# Antibody mutants against an ASCH domain-containing protein

The target is an ASCH domain-containing protein from Desulfovibrio.

Target sequence: MHEKPLFIPLRTRHFADFEAGTKTVEYRQHKRQWNLRNVRVGRRATLSLGYNGGKRLYGVVTSADVRHSSTLPEYDRAAVLECYGGDVELICIGIRLEGNGNGR

Starting antibody Fv, numbered sequentially along each chain: VH: QVQLQESGAELVRPGASVKLSCKASGYTSTSSYPNWVKQRPGQGLEWIGNIFTYDGDTNYNQKFKDKATLTVDKSSNTAYIQLSSPTSEDSAVYYCTREDDSDEYWGQGTTLTVSA VL: DIQLTQSPALMSASPGEKVTMTCSASSSVYFVYWYQQKPRSSPKPWIYLTSNLESGVPARFSGSGSGTSYSLTISSMEAEDAATYYCQQTDSTSWTFGGGTKLELK

Co-folded model of the target and the binder:
Amino acid sequence: MHEKPLFIPLRTRHFADFEAGTKTVEYRQHKRQWNLRNVRVGRRATLSLGYNGGKRLYGVVTSADVRHSSTLPEYDRAAVLECYGGDVELICIGIRLEGNGNGR
Amino acid sequence: QVQLQESGAELVRPGASVKLSCKASGYTSTSSYPNWVKQRPGQGLEWIGNIFTYDGDTNYNQKFKDKATLTVDKSSNTAYIQLSSPTSEDSAVYYCTREDDSDEYWGQGTTLTVSA
Amino acid sequence: DIQLTQSPALMSASPGEKVTMTCSASSSVYFVYWYQQKPRSSPKPWIYLTSNLESGVPARFSGSGSGTSYSLTISSMEAEDAATYYCQQTDSTSWTFGGGTKLELK
């Protein structure tokens, strides 16, 4: 039996960016829900539009790195500051979608 | 700000099924697993189980698998624990917990007293 | 299943003393979490991912460890630190708590 997919609920903008292929890395605060024990390379991922049964994308975790938000490019860091009210330790989750477009 | 409000104290007779609730206020956009924790008077913490709010999938501590039933009501953002056939061993404070991306939240606890 | 054994179960410290309590796992774990609990209150998250202080936790607290051996340290005891401290670990789906260390002000 395989490990359950990593469930990643996304806001509309970020979901659309993954769907379009312009976003391949998700940032989450490095805490109980999001850490290197839970986010492992090779684990299947389910990306969900919102929390309540919206559209889904399926993929695989391709990278998992812990990184302080102060080391991110300014655009990404600004989003983190807005979301969390300051710099935080992040886990950066690389995801490759399966079965869409040219990934085969 | 997320707050967890648990139902009020309960006094029940042995065998009378009881259902405790934990309502989250504020938005919990990324928390996936409400957890329930038992603490008997003067004792430590015991994990009962959790439930995935997205699909209702449950994980139980084996000790509690035949005692506790966890459910959620998405429309009211409320998690429940139902205790079957309570005995005096079930007299305890029951806590619910949730997480979002930033924080871990604990309810104030519900005291259940099962009369001997 | 993984068991967590906290030592000592009960200890006292005077203001200003260094306090160290331990949490031993029956097999290797990735991280431990620590909670502070005072009488008639719910547990408060205190330290996450072994060594990170929760918001509002005084800098005199620290956490360390790896594998099967973890500790919580208070560099200089203060009266408000008297409480019971629990360690906790989780695998992907379940939680385990230690039995707790009750820290009293001497």
């Amino acid at each position: 039996m395989h490990e359950k997919p990593l469930f990643i609920p996304l806001r509309t903008r970020h979901f659309a960016d993954f769907e379009a292929g312009t976003k391949t890395v998700e940032y989450r605060q490095h805490k109980r829900q999001w850490n290197l024990r839970n986010v492992r390379v090779g684990r299947r991922a389910t990306l969900s539009l919102g929390y309540n049964g919206g559209k889904r994308l399926y993929g695989v975790v391709t990278s998992a790195d812990v990184r302080h938000s102060s080391t991110l490019p300014e655009y990404d860091r600004a989003a983190v500051l807005e979301c969390y009210g300051g710099d935080v330790e992040l886990i950066c989750i690389g995801i490759r979608l399966e079965g869409n477009g040219n990934g085969r | 700000q997320v707050q967890l409000q648990e139902s009020g104290a309960e006094l029940v007779r042995p065998g009378a099924s009881v259902k405790l609730s934990c309502k989250a206020s504020g938005y919990t956009s990324t928390s996936s697993y409400p957890n329930w924790v038992k603490q008997r008077p003067g004792q430590g913490l015991e994990w009962i189980g959790n439930i995935f709010t997205y699909d209702g999938d449950t994980n139980y501590n084996q000790k509690f698998k035949d005692k506790a039933t966890l459910t959620v009501d998405k429309s009211s953002n409320t998690a429940y624990i139902q205790l079957s056939s309570p005995t005096s061993e079930d007299s305890a404070v029951y806590y619910c917990t949730r997480e979002d991306d930033s924080d871990e939240y604990w309810g104030q606890g519900t005291t259940l007293t099962v009369s001997a | 299943d993984i068991q967590l054994t906290q030592s000592p179960a009960l200890m006292s410290a005077s203001p200003g003393e260094k306090v160290t309590m331990t949490c031993s796992a029956s097999s290797s774990v990735y991280f431990v979490y620590w909670y502070q609990q005072k009488p008639r209150s719910s547990p408060k998250p205190w330290i996450y991912l072994t060594s990170n202080l929760e918001s509002g936790v005084p800098a005199r607290f620290s956490g360390s460890g790896s594998g099967t051996s973890y500790s919580l340290t208070i560099s200089s005891m203060e009266a408000e630190d008297a409480a019971t401290y629990y360690c906790q670990q989780t695998d992907s789906t379940s939680w385990t708590f230690g039995g707790g260390t009750k820290l009293e002000l001497k």

All structures and binding outcomes described here are computed rather than measured.

## Heavy T30G

Heavy T30G, in CDR-H1, ranks better than the starting design and becomes the template. The threonine only grazes target P9 and Q33, whereas the glycine backbone hydrogen-bonds to target Y51. Heavy Y54 loses its contacts with target R56. Glycine's flexibility may help the loop settle against the target.

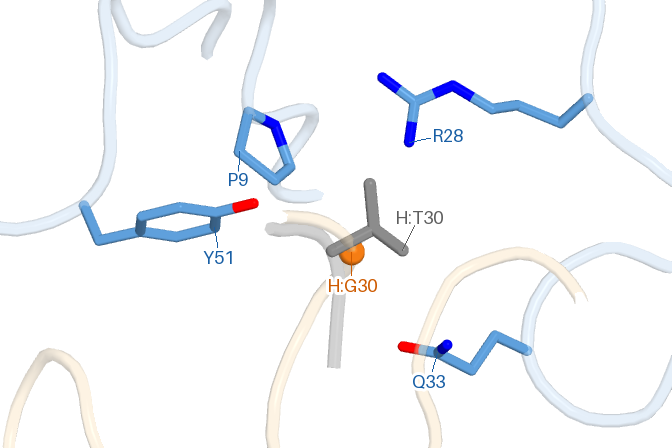
Heavy T30G near target P9, R28, Q33 and Y51, with the old side chain gray, the new one orange and target residues blue. In every panel, a dashed line is a polar contact in that particular model; the text counts only contacts that most of the models share.

## Heavy S32V

Heavy S32V ranks about level with the template, which is kept. This CDR-H1 serine has no steady target contact, while valine rests against target F7. Light T90 loses its backbone hydrogen bond to target R37, possibly offsetting the new hydrophobic contact.

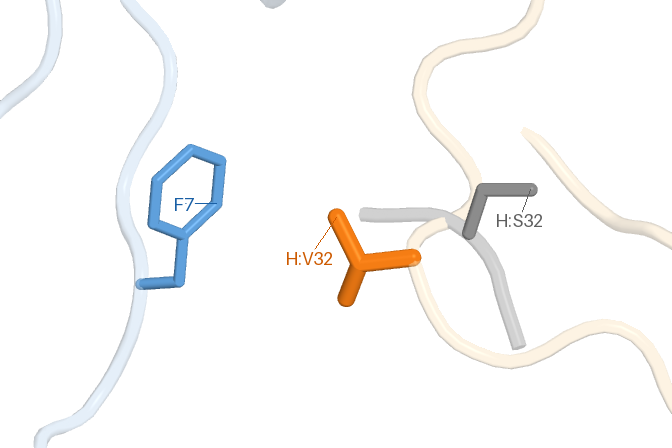
Heavy S32V beside target F7.

## Light T90D

With light T90D, in CDR-L3, the mutant ranks far better and is carried forward. Threonine offers a backbone hydrogen bond to target R37, but aspartate forms salt bridges with both target R32 and R37. Light F31 also gains contact with R37, while heavy E99 stops packing against R32. Placing a negative charge between these arginines probably drives the gain.

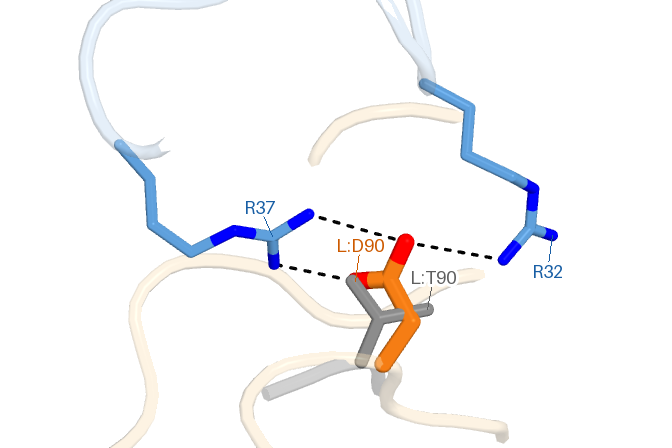
Light T90D with target R32 and R37.

## Light Q88I

Light Q88I ranks far worse, so the template stands. The CDR-L3 glutamine hydrogen-bonds to target R32, which isoleucine hardly reaches. The arginine's charged tip likely needs a polar partner here, and a hydrocarbon side chain cannot supply one.

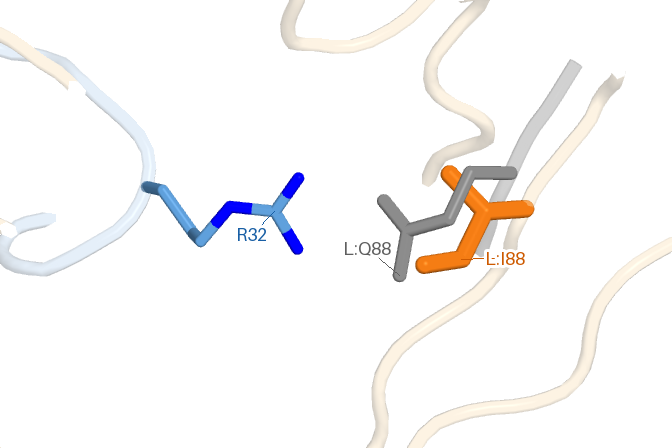
Light Q88I beside target R32.

## Heavy G30T and light D90R

Combining heavy G30T with light D90R gives a mutant that ranks far worse and is dropped. Its binding pose cannot be predicted with confidence, so its contacts are unknown. Arginine replaces the aspartate that pairs with target R32 and R37, making charge repulsion a plausible cause. However, the mutant also undoes the earlier glycine substitution, and the effects cannot be separated.

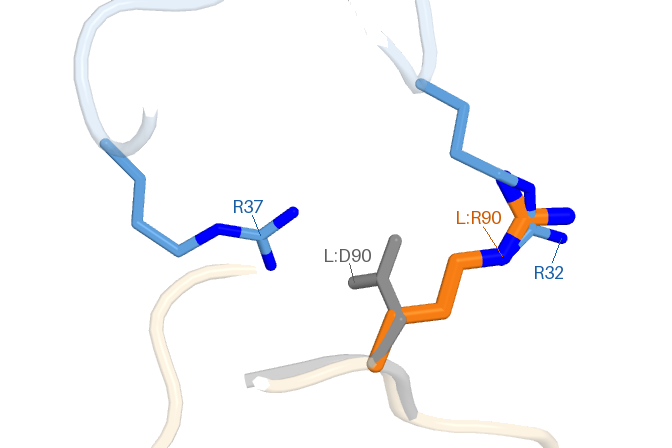
Light D90R near target R32 and R37, with the mutant laid onto the template's pose.

## Heavy Y54W

Heavy Y54W leaves the ranking essentially unchanged and is not adopted. The CDR-H2 tyrosine lies against target F7 and Y51, and tryptophan keeps only the F7 contact. Meanwhile, the backbones of heavy S29 and G30 gain hydrogen bonds to Y51. The larger ring seems to redistribute contacts without a net benefit.

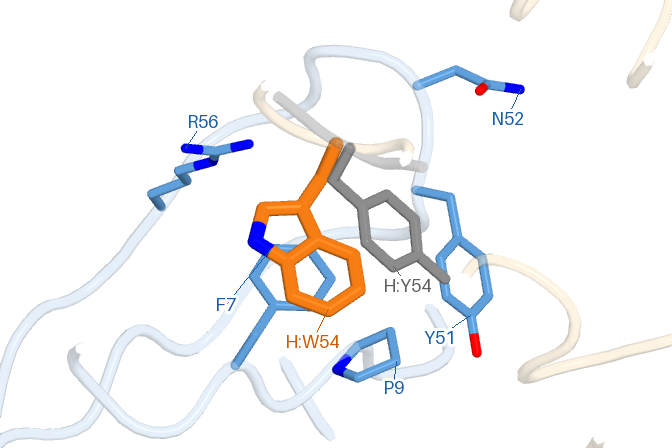
Heavy Y54W among target F7, P9, Y51, N52 and R56.

## Heavy S31I and light F31A

Together, heavy S31I and light F31A rank about the same as the template, which stays. Heavy position 31 only brushes the target with either side chain. In CDR-L1, alanine gives up the phenylalanine's packing against target N35 and R37. Neighboring light Y30 may compensate, as it now contacts N35 and hydrogen-bonds to the backbone of target L36. Heavy G30 also gains a backbone hydrogen bond to target Y51.

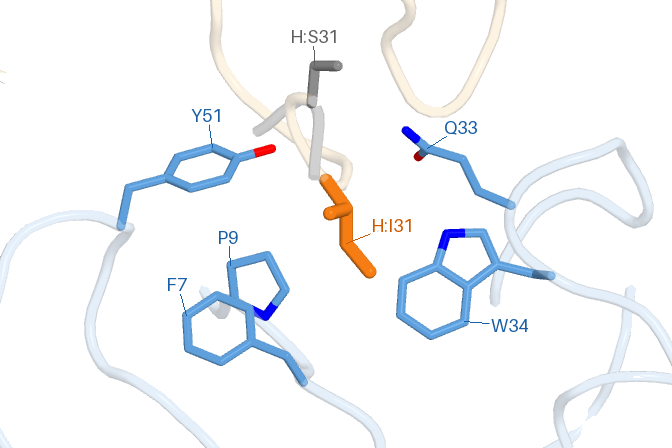
Heavy S31I near target F7, P9, Q33, W34 and Y51.

## Light L49N

The light L49N mutant ranks worse and is set aside. In CDR-L2, leucine nestles against target H30 and K31, while asparagine instead hydrogen-bonds to the H30 backbone. Light F31 also loses contact with target R37, though heavy E99 regains packing with target R32. Nonpolar coverage of this loop appears more useful than the new hydrogen bond.

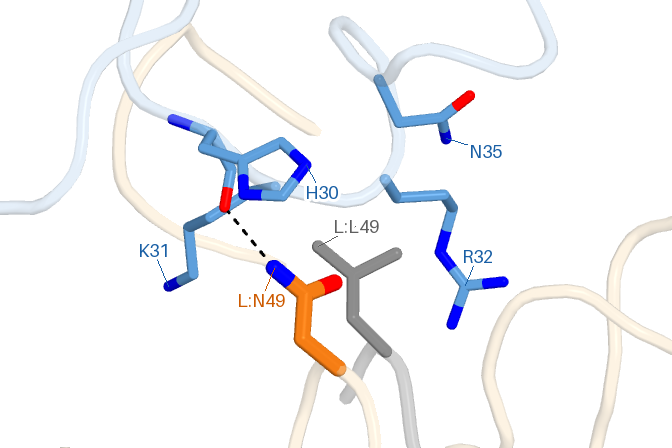
Light L49N near target H30, K31, R32 and N35.

## Heavy S32Y and light Q88E

Heavy S32Y paired with light Q88E ranks better, and both mutations enter the template. Where serine just skims target Q33, tyrosine fits against target P9, Q33 and W34 and hydrogen-bonds to target R28. At light 88, glutamate turns the hydrogen bond with target R32 into a salt bridge. Both changes make chemical sense, but neither is tested alone, so the credit belongs to the pair.

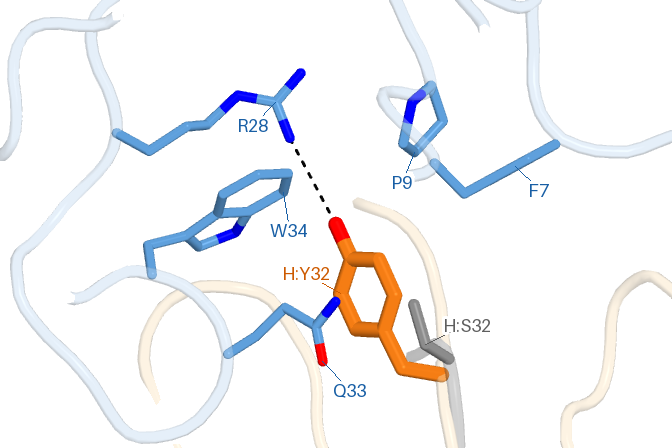
Heavy S32Y among target F7, P9, R28, Q33 and W34.

## Light E88Q and light D90Y

The mutant carrying light E88Q and D90Y ranks far worse, and the template is retained. Glutamine returns to a hydrogen bond with target R32. Tyrosine lies against target R32 and Q33 but cannot make the aspartate's salt bridges to R32 and R37. Light F31 and W95 also lose contact with these arginines, and heavy-chain contacts shift. Removing both negative charges is the likely cause, although each mutation's share is unknown.

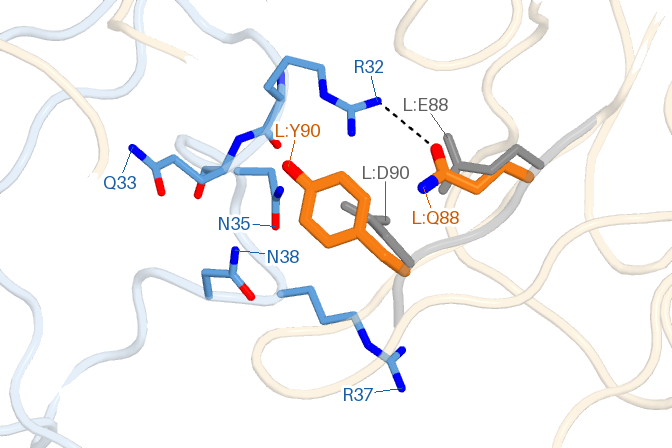
Light D90Y and E88Q near target R32, Q33, N35, R37 and N38.

## Light Y33A

Light Y33A, in CDR-L1, ranks far worse and is discarded. Tyrosine presses against target R32, whereas alanine is almost out of reach. Heavy Y32 also loses its hydrogen bond to target R28, and small gains elsewhere do not make up the difference. An aromatic face suits arginine's flat, charged end, so removing it probably leaves R32 poorly supported.

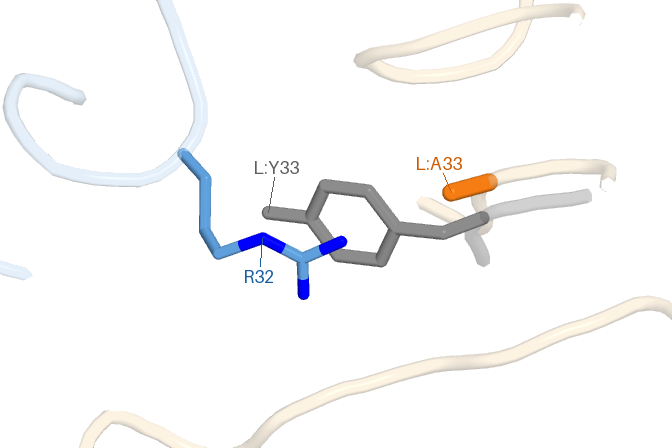
Light Y33A beside target R32.

## Light Y33Q

Glutamine at the same position, light Y33Q, ranks worse, leaving tyrosine in the template. It preserves packing with target R32, and light D90 and S92 gain hydrogen bonds to target R37. The penalty is smaller than with alanine, which suggests that side-chain bulk helps and an aromatic ring helps more.

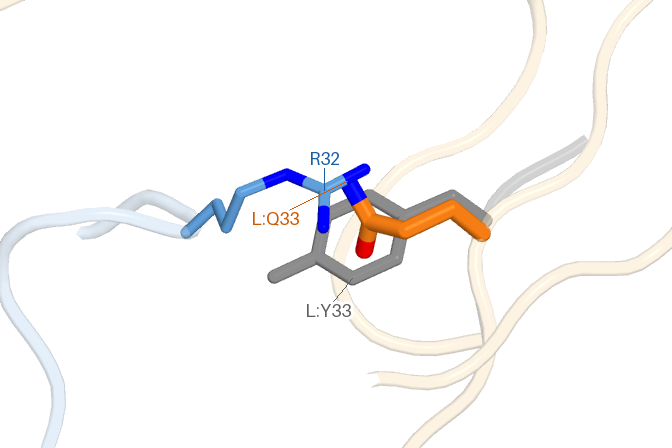
Light Y33Q beside target R32.

## Heavy F52Y and heavy Y54I

Heavy F52Y with Y54I, both in CDR-H2, ranks on a par with the template and is not taken forward. Position 52 keeps contact with target K4 but loses F7, while isoleucine at 54 still meets target F7 and Y51. Heavy T53 gains a hydrogen bond to Y51, and heavy Y32 loses its bond to target R28. In this pairing, position 54 does not seem to need a ring.

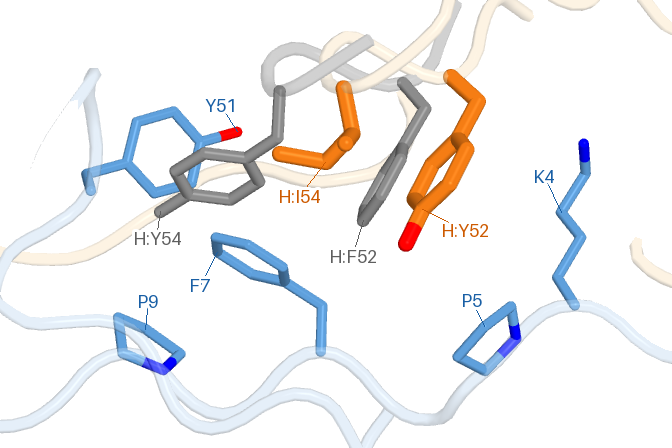
Heavy Y54I and F52Y near target K4, P5, F7, P9 and Y51.

## Heavy Y33G

Heavy Y33G makes little difference to the ranking, and the template holds. This CDR-H1 tyrosine has only glancing contact with target K4 and Q33, and glycine has no steady contact. Heavy F52 slips off target F7 at no evident cost. The ring's marginal role at the interface probably explains the tolerance.

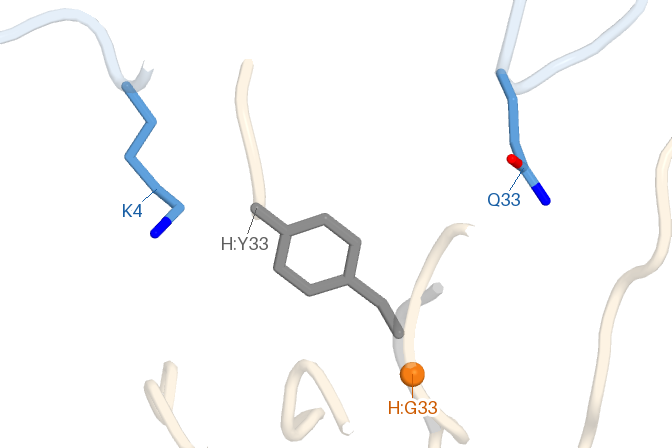
Heavy Y33G near target K4 and Q33.

## Heavy S102E

In CDR-H3, heavy S102E ranks much like the template, so serine stays. Glutamate keeps the backbone hydrogen bond to target K31 but trades the hydrogen bond to target Q29 for packing against target Y84. It forms no salt bridge, which may be why the added charge brings no gain.

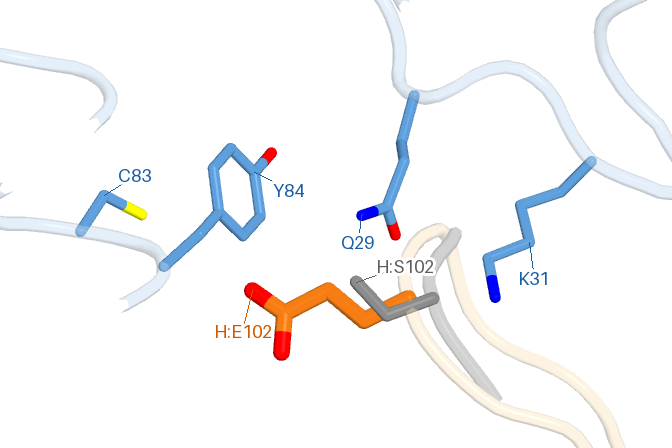
Heavy S102E near target Q29, K31, C83 and Y84.

## Light Y30Q

Light Y30Q ranks worse and is not kept. Both tyrosine and glutamine lie against target R37 from CDR-L1, so the local contacts do not explain the drop by themselves. An aromatic ring may suit the arginine better, and heavy Y32 also loses its hydrogen bond to target R28.

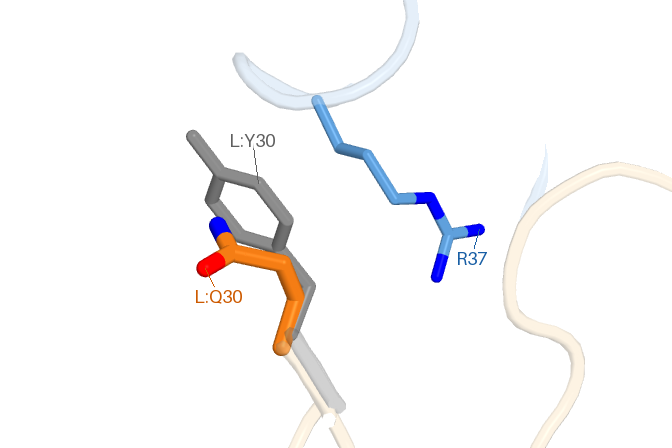
Light Y30Q beside target R37.

## Final design

The best design carries heavy T30G and S32Y with light Q88E and T90D. It ranks far better than the starting design, and its interface is predicted with confidence.

Final sequence: VH: QVQLQESGAELVRPGASVKLSCKASGYTSGSYYPNWVKQRPGQGLEWIGNIFTYDGDTNYNQKFKDKATLTVDKSSNTAYIQLSSPTSEDSAVYYCTREDDSDEYWGQGTTLTVSA VL: DIQLTQSPALMSASPGEKVTMTCSASSSVYFVYWYQQKPRSSPKPWIYLTSNLESGVPARFSGSGSGTSYSLTISSMEAEDAATYYCEQDDSTSWTFGGGTKLELK

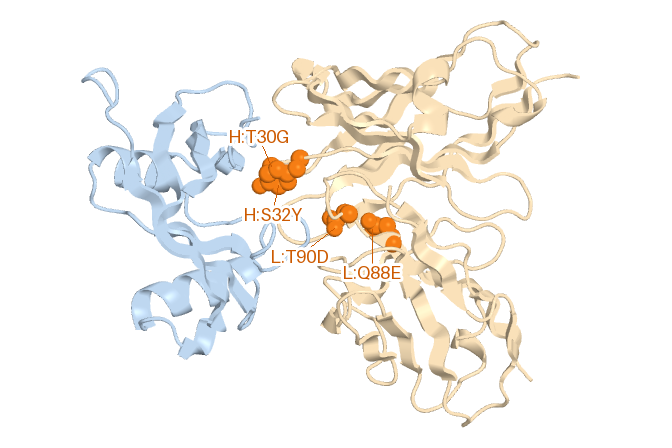
The whole final complex, with the target pale blue, the binder pale orange and side chains that differ from the start as orange spheres.

## What this target wants from a binder

The predictions favor surrounding target R32 and R37 with acidic and aromatic side chains. Aspartate at light 90 pairs with both and has the clearest support. Light E88 and heavy E104 also form salt bridges with R32, and light D91 with R37. Tyrosine is preferred at light 33 against R32 and at light 30 against R37, and nonpolar leucine is preferred to asparagine at light 49, over target H30 and K31.

On the heavy chain, the predictions favor glycine at 30 and, together with light E88, tyrosine at 32 against target P9, Q33 and W34. Heavy D55 and D57 pair with target K4, and heavy D101 with target R28, though these acids are untested. Heavy 31, 33, 52, 54 and 102 accept the substitutions tried, some only tested in pairs.

The predictions argue against a hydrophobic residue at light 88, losing the rings at light 30 or 33, and replacing the acid at light 90 with a basic or bulky neutral residue, though that last warning rests on double mutants. Extra negative charge appears useful where it reaches a positive partner on the target.